# A Nanobody Against a RidA Family Protein: Changes at the Interface

Target, a RidA family protein: MSINRRRQIMAEATYMNPSGIADPSPSGFTAVVKAGNTVYIAGMVAQDENGNVVGAGDAEAQTRQIWHNIGVAVAAAGGSLADIVKTTTYVTGIEHGAAVRKVRGELFPSNPPTSTLLVVSELANPAYVVEIESIAVVG
Binder, the starting nanobody: DVQLQASGGGSVQAGGSLRLSCVASQNLDSFVDVGWYRQVPGSQRERVALIFSRLTIYAGSVEGRFTISRDNAKNSIYLQMNNLKPEDSAVYYCRALSVSQYWGQGTQVTVSS

Co-folded model of the target and the binder:
Amino acid sequence: MSINRRRQIMAEATYMNPSGIADPSPSGFTAVVKAGNTVYIAGMVAQDENGNVVGAGDAEAQTRQIWHNIGVAVAAAGGSLADIVKTTTYVTGIEHGAAVRKVRGELFPSNPPTSTLLVVSELANPAYVVEIESIAVVG
Amino acid sequence: DVQLQASGGGSVQAGGSLRLSCVASQNLDSFVDVGWYRQVPGSQRERVALIFSRLTIYAGSVEGRFTISRDNAKNSIYLQMNNLKPEDSAVYYCRALSVSQYWGQGTQVTVSS
């Protein structure tokens, strides 16, 4: 019986913190991880590339900034918004859902990604009312 | 390499208007975003406006007064600045983002009260 029957498949992942979005490394996580053709994008909040809050309490302004951050992230992995296949959206009140849907409709007139929308009690900073995590398939 | 040529700065009285222009050396769709930043001496460059995909994004302090637009046929990005205030006085820079950041030369906007 050959010892080679027991093969381990080792996933190789590329870790990226691209310029153009805030650097999460002081907070102990990575913005973008590509494993094979799958790109895992950290939950994005409405911060600019310097870490400043954009549109405090304003769900539409925040959602626009979040998608910019996701776009920069997926571009670092060699993709585009068209490669986003899955999103999970966290809002601090159901009233923010309309802004989330509006911005998604502007970005994806056809073939929008899958979507889950959840109401949570709070996000990591009370200035944020929207957070979006996403997955892309590139390749 | 990418070159950006900005123009349109000048002096204007409060309540006036200016239009900034920036011409890129390549097609605007080759960038993740294009936009305008501004800087007052001693401060970081502050984002003013971006175009990203089908979205426009504005700093809260300029929303409703400034309009970013583009003309892909001319590889050009514009910033129409209306109802200018003294606090809008700064050096304005166009920027294009891809794998790297590319900056135009600054153009001074001075708004007198």
């Amino acid at each position: 019986m050959s010892i080679n029957r027991r093969r381990q498949i080792m996933a190789e992942a590329t870790y990226m913190n691209p310029s153009g979005i805030a650097d999460p490394s002081p907070s102990g996580f990575t913005a973008v991880v590509k494993a094979g053709n799958t790109v895992y994008i950290a939950g994005m909040v409405a911060q600019d590339e310097n870490g400043n809050v954009v549109g405090a309490g304003d769900a539409e302004a925040q959602t626009r900034q979040i998608w910019h951050n996701i776009g920069v992230a997926v571009a670092a992995a060699g993709g585009s918004l068209a490669d986003i296949v899955k999103t999970t959206t966290y809002v601090t009140g159901i009233e923010h859902g309309a802004a989330v849907r509006k911005v998604r409709g502007e970005l994806f007139p056809s073939n929008p990604p899958t979507s889950t929308l959840l109401v949570v009690s709070e996000l990591a900073n009370p200035a944020y009312v929207v957070e979006i995590e996403s997955i892309a398939v590139v390749g | 390499d990418v070159q950006l040529q900005a123009s349109g700065g000048g002096s204007v009285q409060a309540g006036g208007s200016l239009r900034l222009s920036c011409v890129a050396s390549q097609n605007l769709d080759s960038f993740v975003d294009v936009g305008w930043y501004r800087q007052v001496p001693g401060s970081q460059r502050e984002r003013v406006a971006l175009i990203f995909s089908r979205l426009t994004i504005y700093a809260g302090s300029v929303e409703g007064r400034f309009t970013i637009s583009r003309d892909n046929a001319k590889n050009s990005i514009y910033l129409q600045m209306n109802n200018l205030k003294p606090e809008d006085s700064a050096v304005y820079y166009c920027r294009a983002l891809s794998v790297s950041q590319y900056w135009g030369q600054g153009t001074q906007v001075t708004v007198s009260s």

Residues are numbered sequentially along each chain, not by an antibody scheme. The structures here are computed models, and whether a change strengthens, weakens or preserves binding is likewise a computed judgement, not a measurement.

The site on the target is mostly helical. Trp67, His68, Gly71, Val72 and Leu81 form a largely nonpolar surface, with Arg64 beside it and Val103, Leu107 and Pro109 farther along. Gly20 and Glu49 lie in loops. In the starting model, the binder's CDR2 covers much of this surface: Phe52 packs against Trp67, His68, Gly71 and Leu81, Leu50 against His68, Leu55 against Arg64, Val103 and Leu107, and Ile57 against Arg64 and His68. From CDR1, Val32 meets Val72 and Asp33 hydrogen-bonds to His68. From CDR3, Leu97 touches Gly20 and Val72, while Arg95 forms a salt bridge with Glu49. In the framework, Tyr37 hydrogen-bonds to Glu49 and Arg47 to Gln65.

Each mutant below is compared with the working design, the best found up to that point.

1. In the Phe52His mutant, the bond with the target is predicted to be far weaker than in the working design. Phe52 sits in CDR2 against Trp67, His68, Gly71 and Leu81, and the model cannot place His52 reliably. Histidine is smaller and more polar than phenylalanine, which may suit this greasy surface poorly. Phe52 stays.

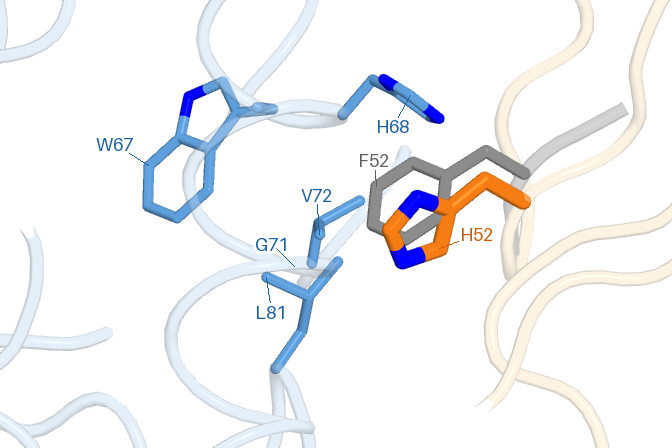
Phe52His in close-up, with the old side chain in gray, the new one in orange, and target residues Trp67, His68, Gly71, Val72 and Leu81 in blue. Only one of the repeated predictions is pictured each time, with dashes for its possible hydrogen bonds; only those that persist from model to model count as bonds in the text.

2. The Phe52Trp mutant binds the target far worse, probably, in this computed comparison. The same four target residues are at stake, but the position of Trp52 is uncertain. Tryptophan keeps the aromatic character and adds bulk, so the space here may be too tight for it. Phe52 stays.

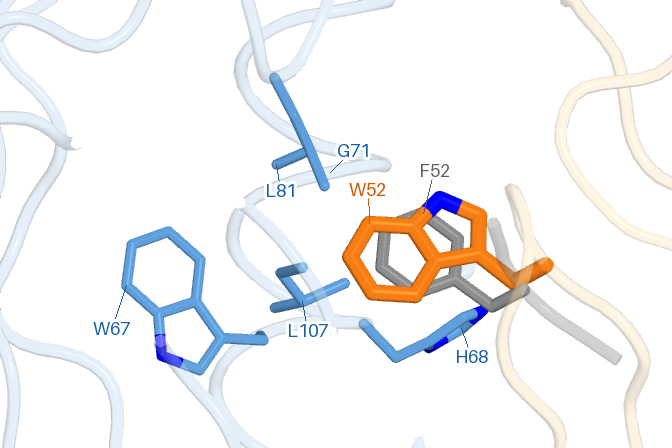
Phe52Trp in close-up, with target residues Trp67, His68, Gly71, Leu81 and Leu107.

3. The Phe52Tyr mutant, modelled in complex with the target, is seemingly a far weaker binder. Tyrosine is phenylalanine plus a hydroxyl group, and that added polarity may be unwelcome beside Trp67 and Leu81. No dependable contacts can be assigned to Tyr52. The working design is unchanged.

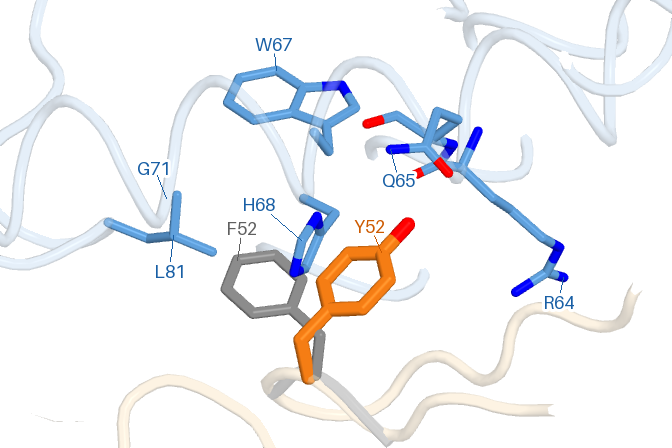
Phe52Tyr, laid onto the earlier design's pose, with target residues Arg64, Gln65, Trp67, His68, Gly71 and Leu81.

4. In the Thr56Tyr mutant, the bond with the target is predicted to be weaker than in the working design. Thr56, also in CDR2, makes only slight contact with Arg64. The much larger tyrosine has no trustworthy placement, and its bulk may be hard to accommodate. Thr56 stays.

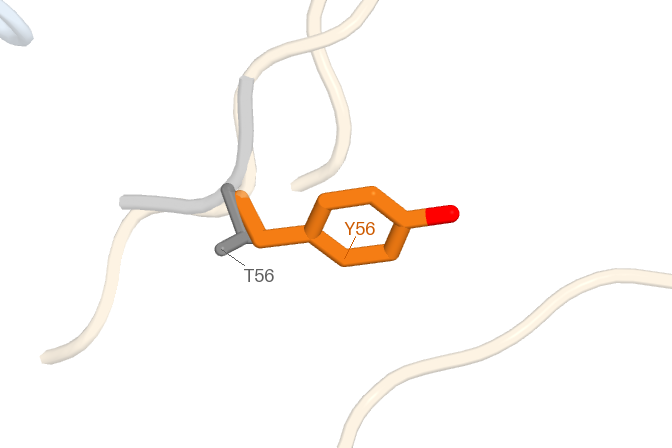
Thr56Tyr in close-up, with no target residue near enough to be drawn.

5. The Phe52Ala mutant binds the target worse, probably, by the same computed judgement. Alanine is nonpolar but small, so it likely leaves much of the surface formed by Trp67, His68, Gly71 and Leu81 uncovered. The model does not settle where Ala52 lies. Phe52 stays.

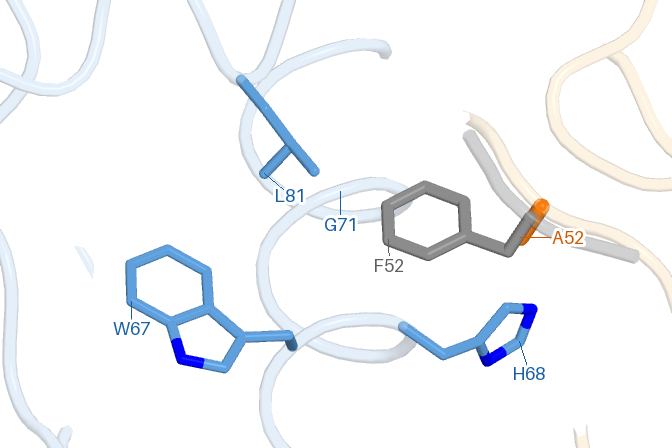
Phe52Ala in close-up, with target residues Trp67, His68, Gly71 and Leu81.

6. The Asp33Asn mutant, modelled in complex with the target, is seemingly a weaker binder. Asp33, in CDR1, both hydrogen-bonds to His68 and packs against it. Asparagine is nearly the same size but uncharged, and the lost charge may matter next to a histidine. Since Asn33 is poorly resolved in the model, the fate of the hydrogen bond is unknown. Asp33 stays.

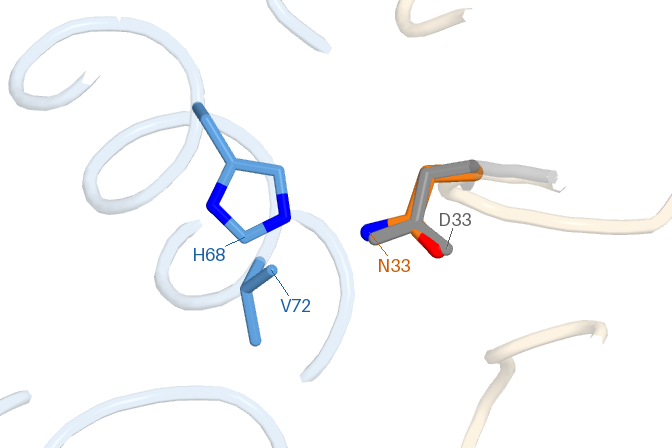
Asp33Asn in close-up, with target residues His68 and Val72.

7. In the Ser53Tyr mutant, the bond with the target is predicted to be about as strong as in the working design. Ser53, in CDR2, only grazes Leu81 and Leu107, whereas Tyr53 packs against Leu81. Elsewhere, Tyr37 loses its hydrogen bond to Glu49. The gain and the loss may offset each other. With no improvement, Ser53 stays.

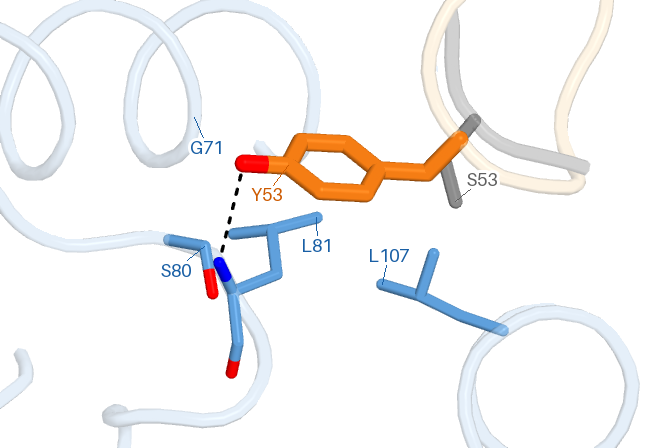
Ser53Tyr in close-up, with target residues Gly71, Ser80, Leu81 and Leu107.

8. The Val32Thr + Leu50Tyr + Phe52Leu mutant binds the target far worse, probably, according to the prediction. In the working design, Val32 packs on Val72, Leu50 on His68, and Phe52 on its usual four partners. None of the three replacements has a confident position. Because the changes come together, the fault cannot be assigned to any one of them. None is kept.

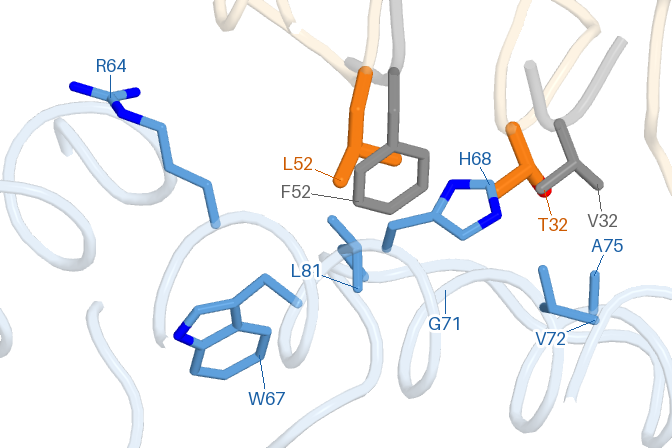
Phe52Leu and Val32Thr in close-up, with target residues Arg64, Trp67, His68, Gly71, Val72, Ala75 and Leu81.

9. The Val99Ala mutant, modelled in complex with the target, is seemingly a stronger binder. Val99, in CDR3, makes slight contact with Ser19, and so does Ala99. Meanwhile, Leu55 no longer packs on Arg64, nor Leu97 on Val72. These contacts do not explain the gain. Val99Ala is carried forward.

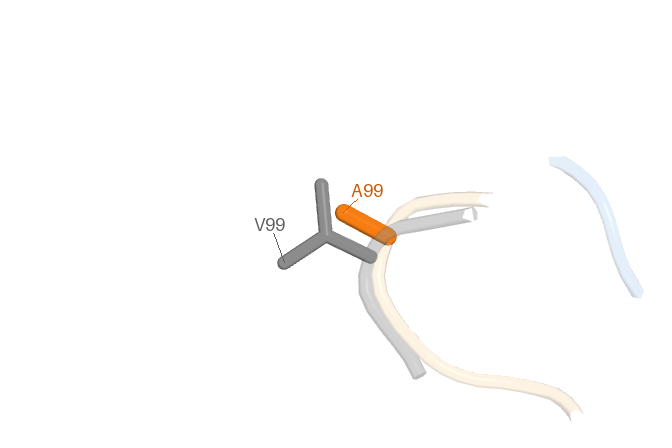
Val99Ala in close-up, with no target residue near enough to be drawn.

10. In the Asp33Ser + Phe52Leu + Gln101Ser mutant, the bond with the target is predicted to be stronger than in the working design. Ser33 keeps the hydrogen bond to His68 but not the packing. Phe52 had been resting on Trp67 and His68, and Leu52 covers both and Leu81 as well. In CDR3, Gln101 only brushed Glu49, and Ser101 has no lasting contact. Val32 gains Gly71, while Arg54 loses Leu107. Leucine's compact nonpolar side chain may suit the surface, but the three changes are not separated. All three are carried forward.

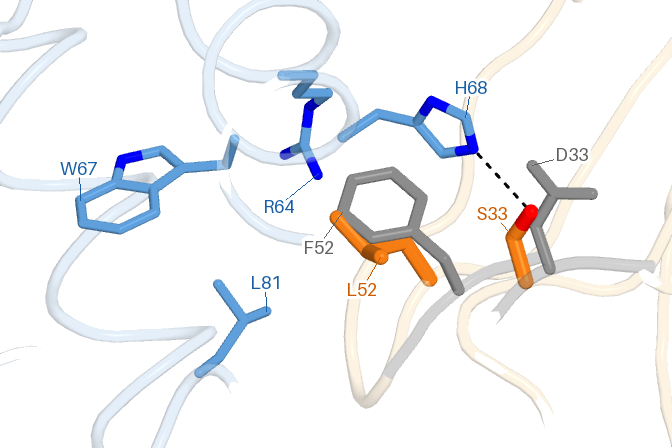
Phe52Leu and Asp33Ser in close-up, with target residues Arg64, Trp67, His68 and Leu81.

11. The Leu97Ile mutant binds the target better, probably, in the computed ranking. Leu97, in CDR3, had only loose contact with Gly20, His68 and Val72, whereas Ile97 packs firmly on Val72. Val32 also gains Ala75, Ser33 packs on His68, and Gln44 in the framework packs on Asn50. The branched isoleucine may simply fit better against Val72. Leu97Ile is carried forward.

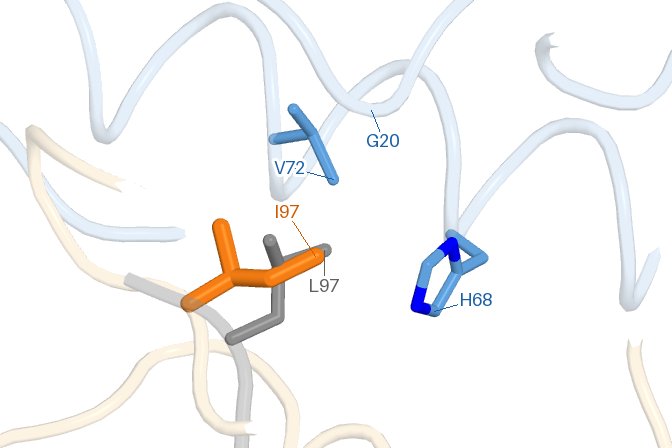
Leu97Ile in close-up, with target residues Gly20, His68 and Val72.

12. The Ile57Asp mutant, modelled in complex with the target, is seemingly a far weaker binder. Ile57, in CDR2, packs on Arg64 and His68, and Asp57 keeps only Arg64. Ser33 also stops packing on His68. A charge opposite to that of Arg64 apparently does not make up for the lost nonpolar contact. Ile57 stays.

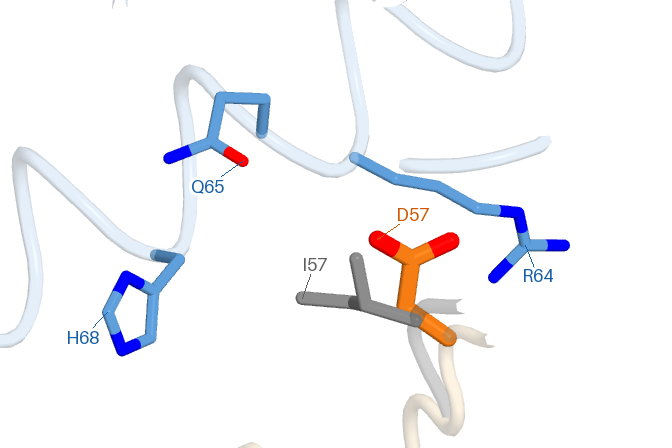
Ile57Asp in close-up, with target residues Arg64, Gln65 and His68.

13. In the Ala99Leu mutant, the bond with the target is predicted to be far weaker than in the working design. Residue 99 lightly touches Ala75 and Ala76 before and after, so the larger side chain gains nothing there. Ile97, however, no longer packs on Val72, perhaps because the added bulk disturbs CDR3. Ala99 stays.

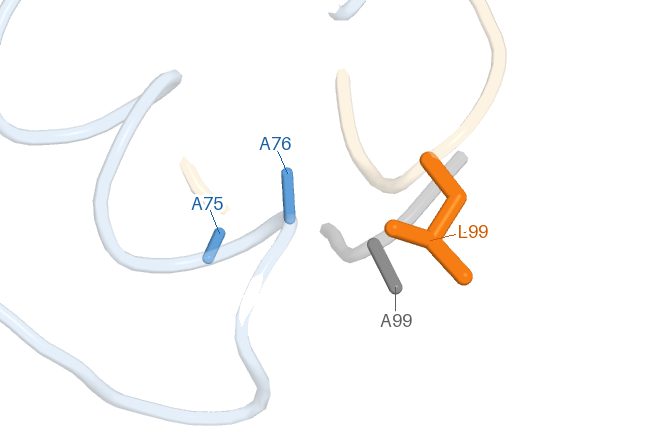
Ala99Leu in close-up, with target residues Ala75 and Ala76.

14. The Val32Leu + Leu55Val + Ile57Pro mutant binds the target far worse, probably, as computed. The working design has Val32 on Gly71 and Ala75, Leu55 on Val103, Glu106 and Leu107, and Ile57 on Arg64 and His68. The new side chains cannot be placed with confidence. Proline may stiffen the CDR2 backbone, but the combination hides each change's share. None is kept.

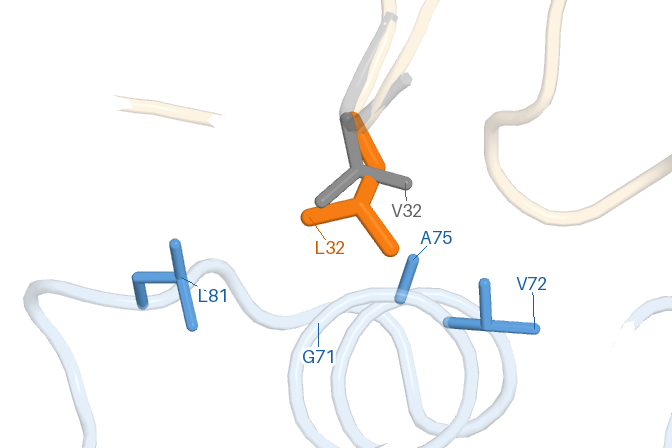
Val32Leu, laid onto the earlier design's pose, with target residues Gly71, Val72, Ala75 and Leu81.

15. The Leu50Asn + Leu52Glu + Leu55Arg mutant, modelled in complex with the target, is seemingly a far weaker binder. Three CDR2 leucines, which pack on His68, on Trp67, His68 and Leu81, and on Val103, Glu106 and Leu107 respectively, all become polar or charged. Such side chains likely pay a cost when buried against a nonpolar surface, though the individual effects are not separated and the new contacts are unclear. All three leucines stay.

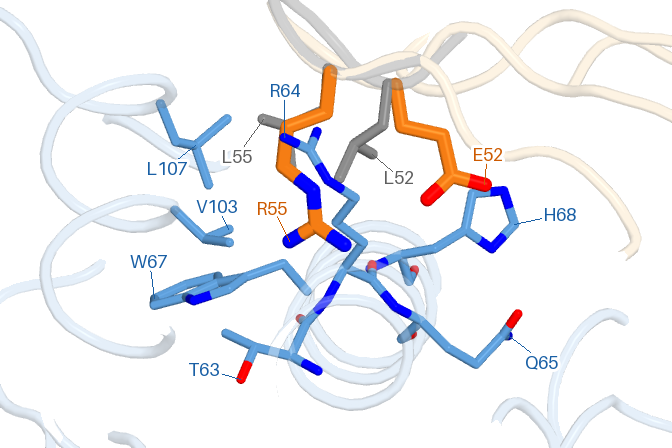
Leu52Glu and Leu55Arg, laid onto the earlier design's pose, with target residues Thr63, Arg64, Gln65, Trp67, His68, Val103 and Leu107.

16. In the Ser53Arg mutant, the bond with the target is predicted to be far weaker than in the working design. Ser53 hardly meets Leu81 and Leu107, while Arg53 packs on both. Yet Val32 loses Ala75, Ser33 its packing on His68, and Gln44 its packing on Asn50. A long, charged side chain beside two leucines may cost more than its contacts return. Ser53 stays.

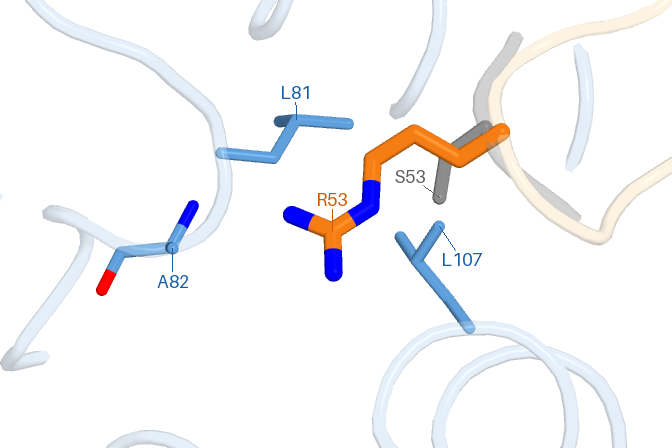
Ser53Arg in close-up, with target residues Leu81, Ala82 and Leu107.

17. The Leu55Phe mutant binds the target far worse, probably, on the computed evidence. Phe55 still packs on Val103 and Leu107, and it exchanges Glu106 for Arg64. In CDR1, Val32 loses Ala75 and Ser33 its packing on His68. The bulkier ring may push the binder slightly out of place. Leu55 stays.

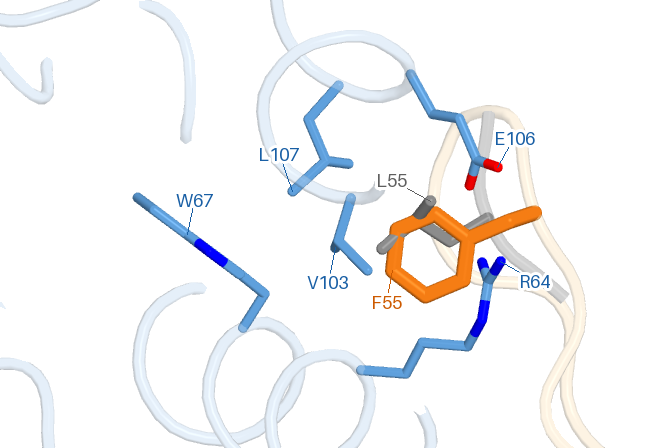
Leu55Phe in close-up, with target residues Arg64, Trp67, Val103, Glu106 and Leu107.

18. The Ser33Asp + Leu50Asn + Ile97Val mutant, modelled in complex with the target, is seemingly a far weaker binder. Ser33 hydrogen-bonds to His68 and packs on it, Leu50 also packs on His68, and Ile97 packs on Val72. None of the replacements is placed reliably, and their effects cannot be told apart. The working design keeps Ser33, Leu50 and Ile97.

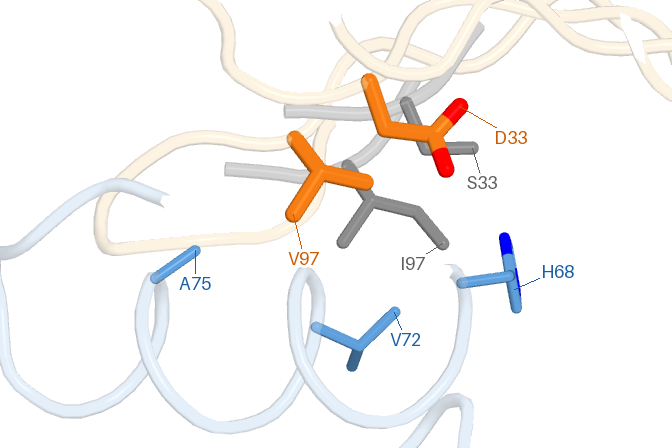
Ser33Asp and Ile97Val in close-up, with target residues His68, Val72 and Ala75.

The best design overall is therefore the one carrying Asp33Ser, Phe52Leu, Leu97Ile, Val99Ala and Gln101Ser. It is predicted to bind far better than the starting nanobody, though its modelled interface is only moderately certain.

Final design: DVQLQASGGGSVQAGGSLRLSCVASQNLDSFVSVGWYRQVPGSQRERVALILSRLTIYAGSVEGRFTISRDNAKNSIYLQMNNLKPEDSAVYYCRAISASSYWGQGTQVTVSS

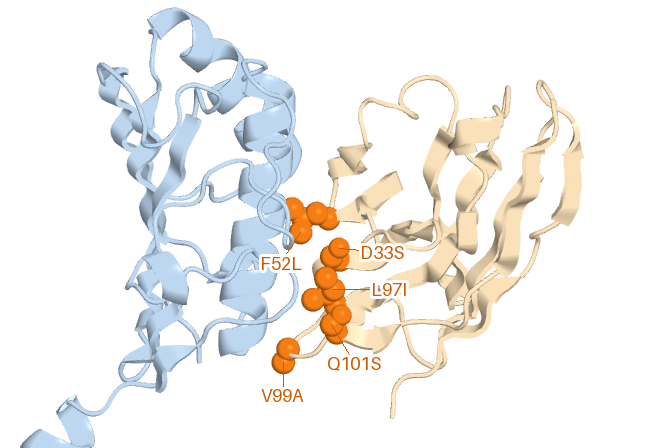
The whole final complex, with the target in pale blue, the binder in pale orange, and the side chains that differ from the start as orange spheres.

What does this target want from a binder? The predictions favor a nonpolar CDR2 of well-judged size. Position 52 faces Trp67, His68 and Leu81. Histidine, tryptophan, tyrosine and alanine all do worse there than phenylalanine, while leucine is in the best design but was tried only alongside other changes. Leucine at 55 and isoleucine at 57 are favored over phenylalanine and aspartate respectively. Leucine at 50 is retained, though its replacements were never tested alone. Position 53 tolerates tyrosine but not arginine, and threonine is preferred to tyrosine at 56.

In CDR1, position 33 calls for a side chain that can hydrogen-bond to His68. Serine serves in the final design, although its own contribution is not isolated. Valine at 32 packs on Gly71 and Ala75. In CDR3, isoleucine at 97 suits Val72 better than leucine, and a small alanine at 99 is favored over valine or leucine. Arg95, paired with Glu49, and Arg47, bonded to Gln65, were never varied, so they are sensible to keep but unproven. Above all, the predictions advise against charge or excess bulk in CDR2, and against judging a change by its own new contacts alone, since losses elsewhere can accompany a weaker result.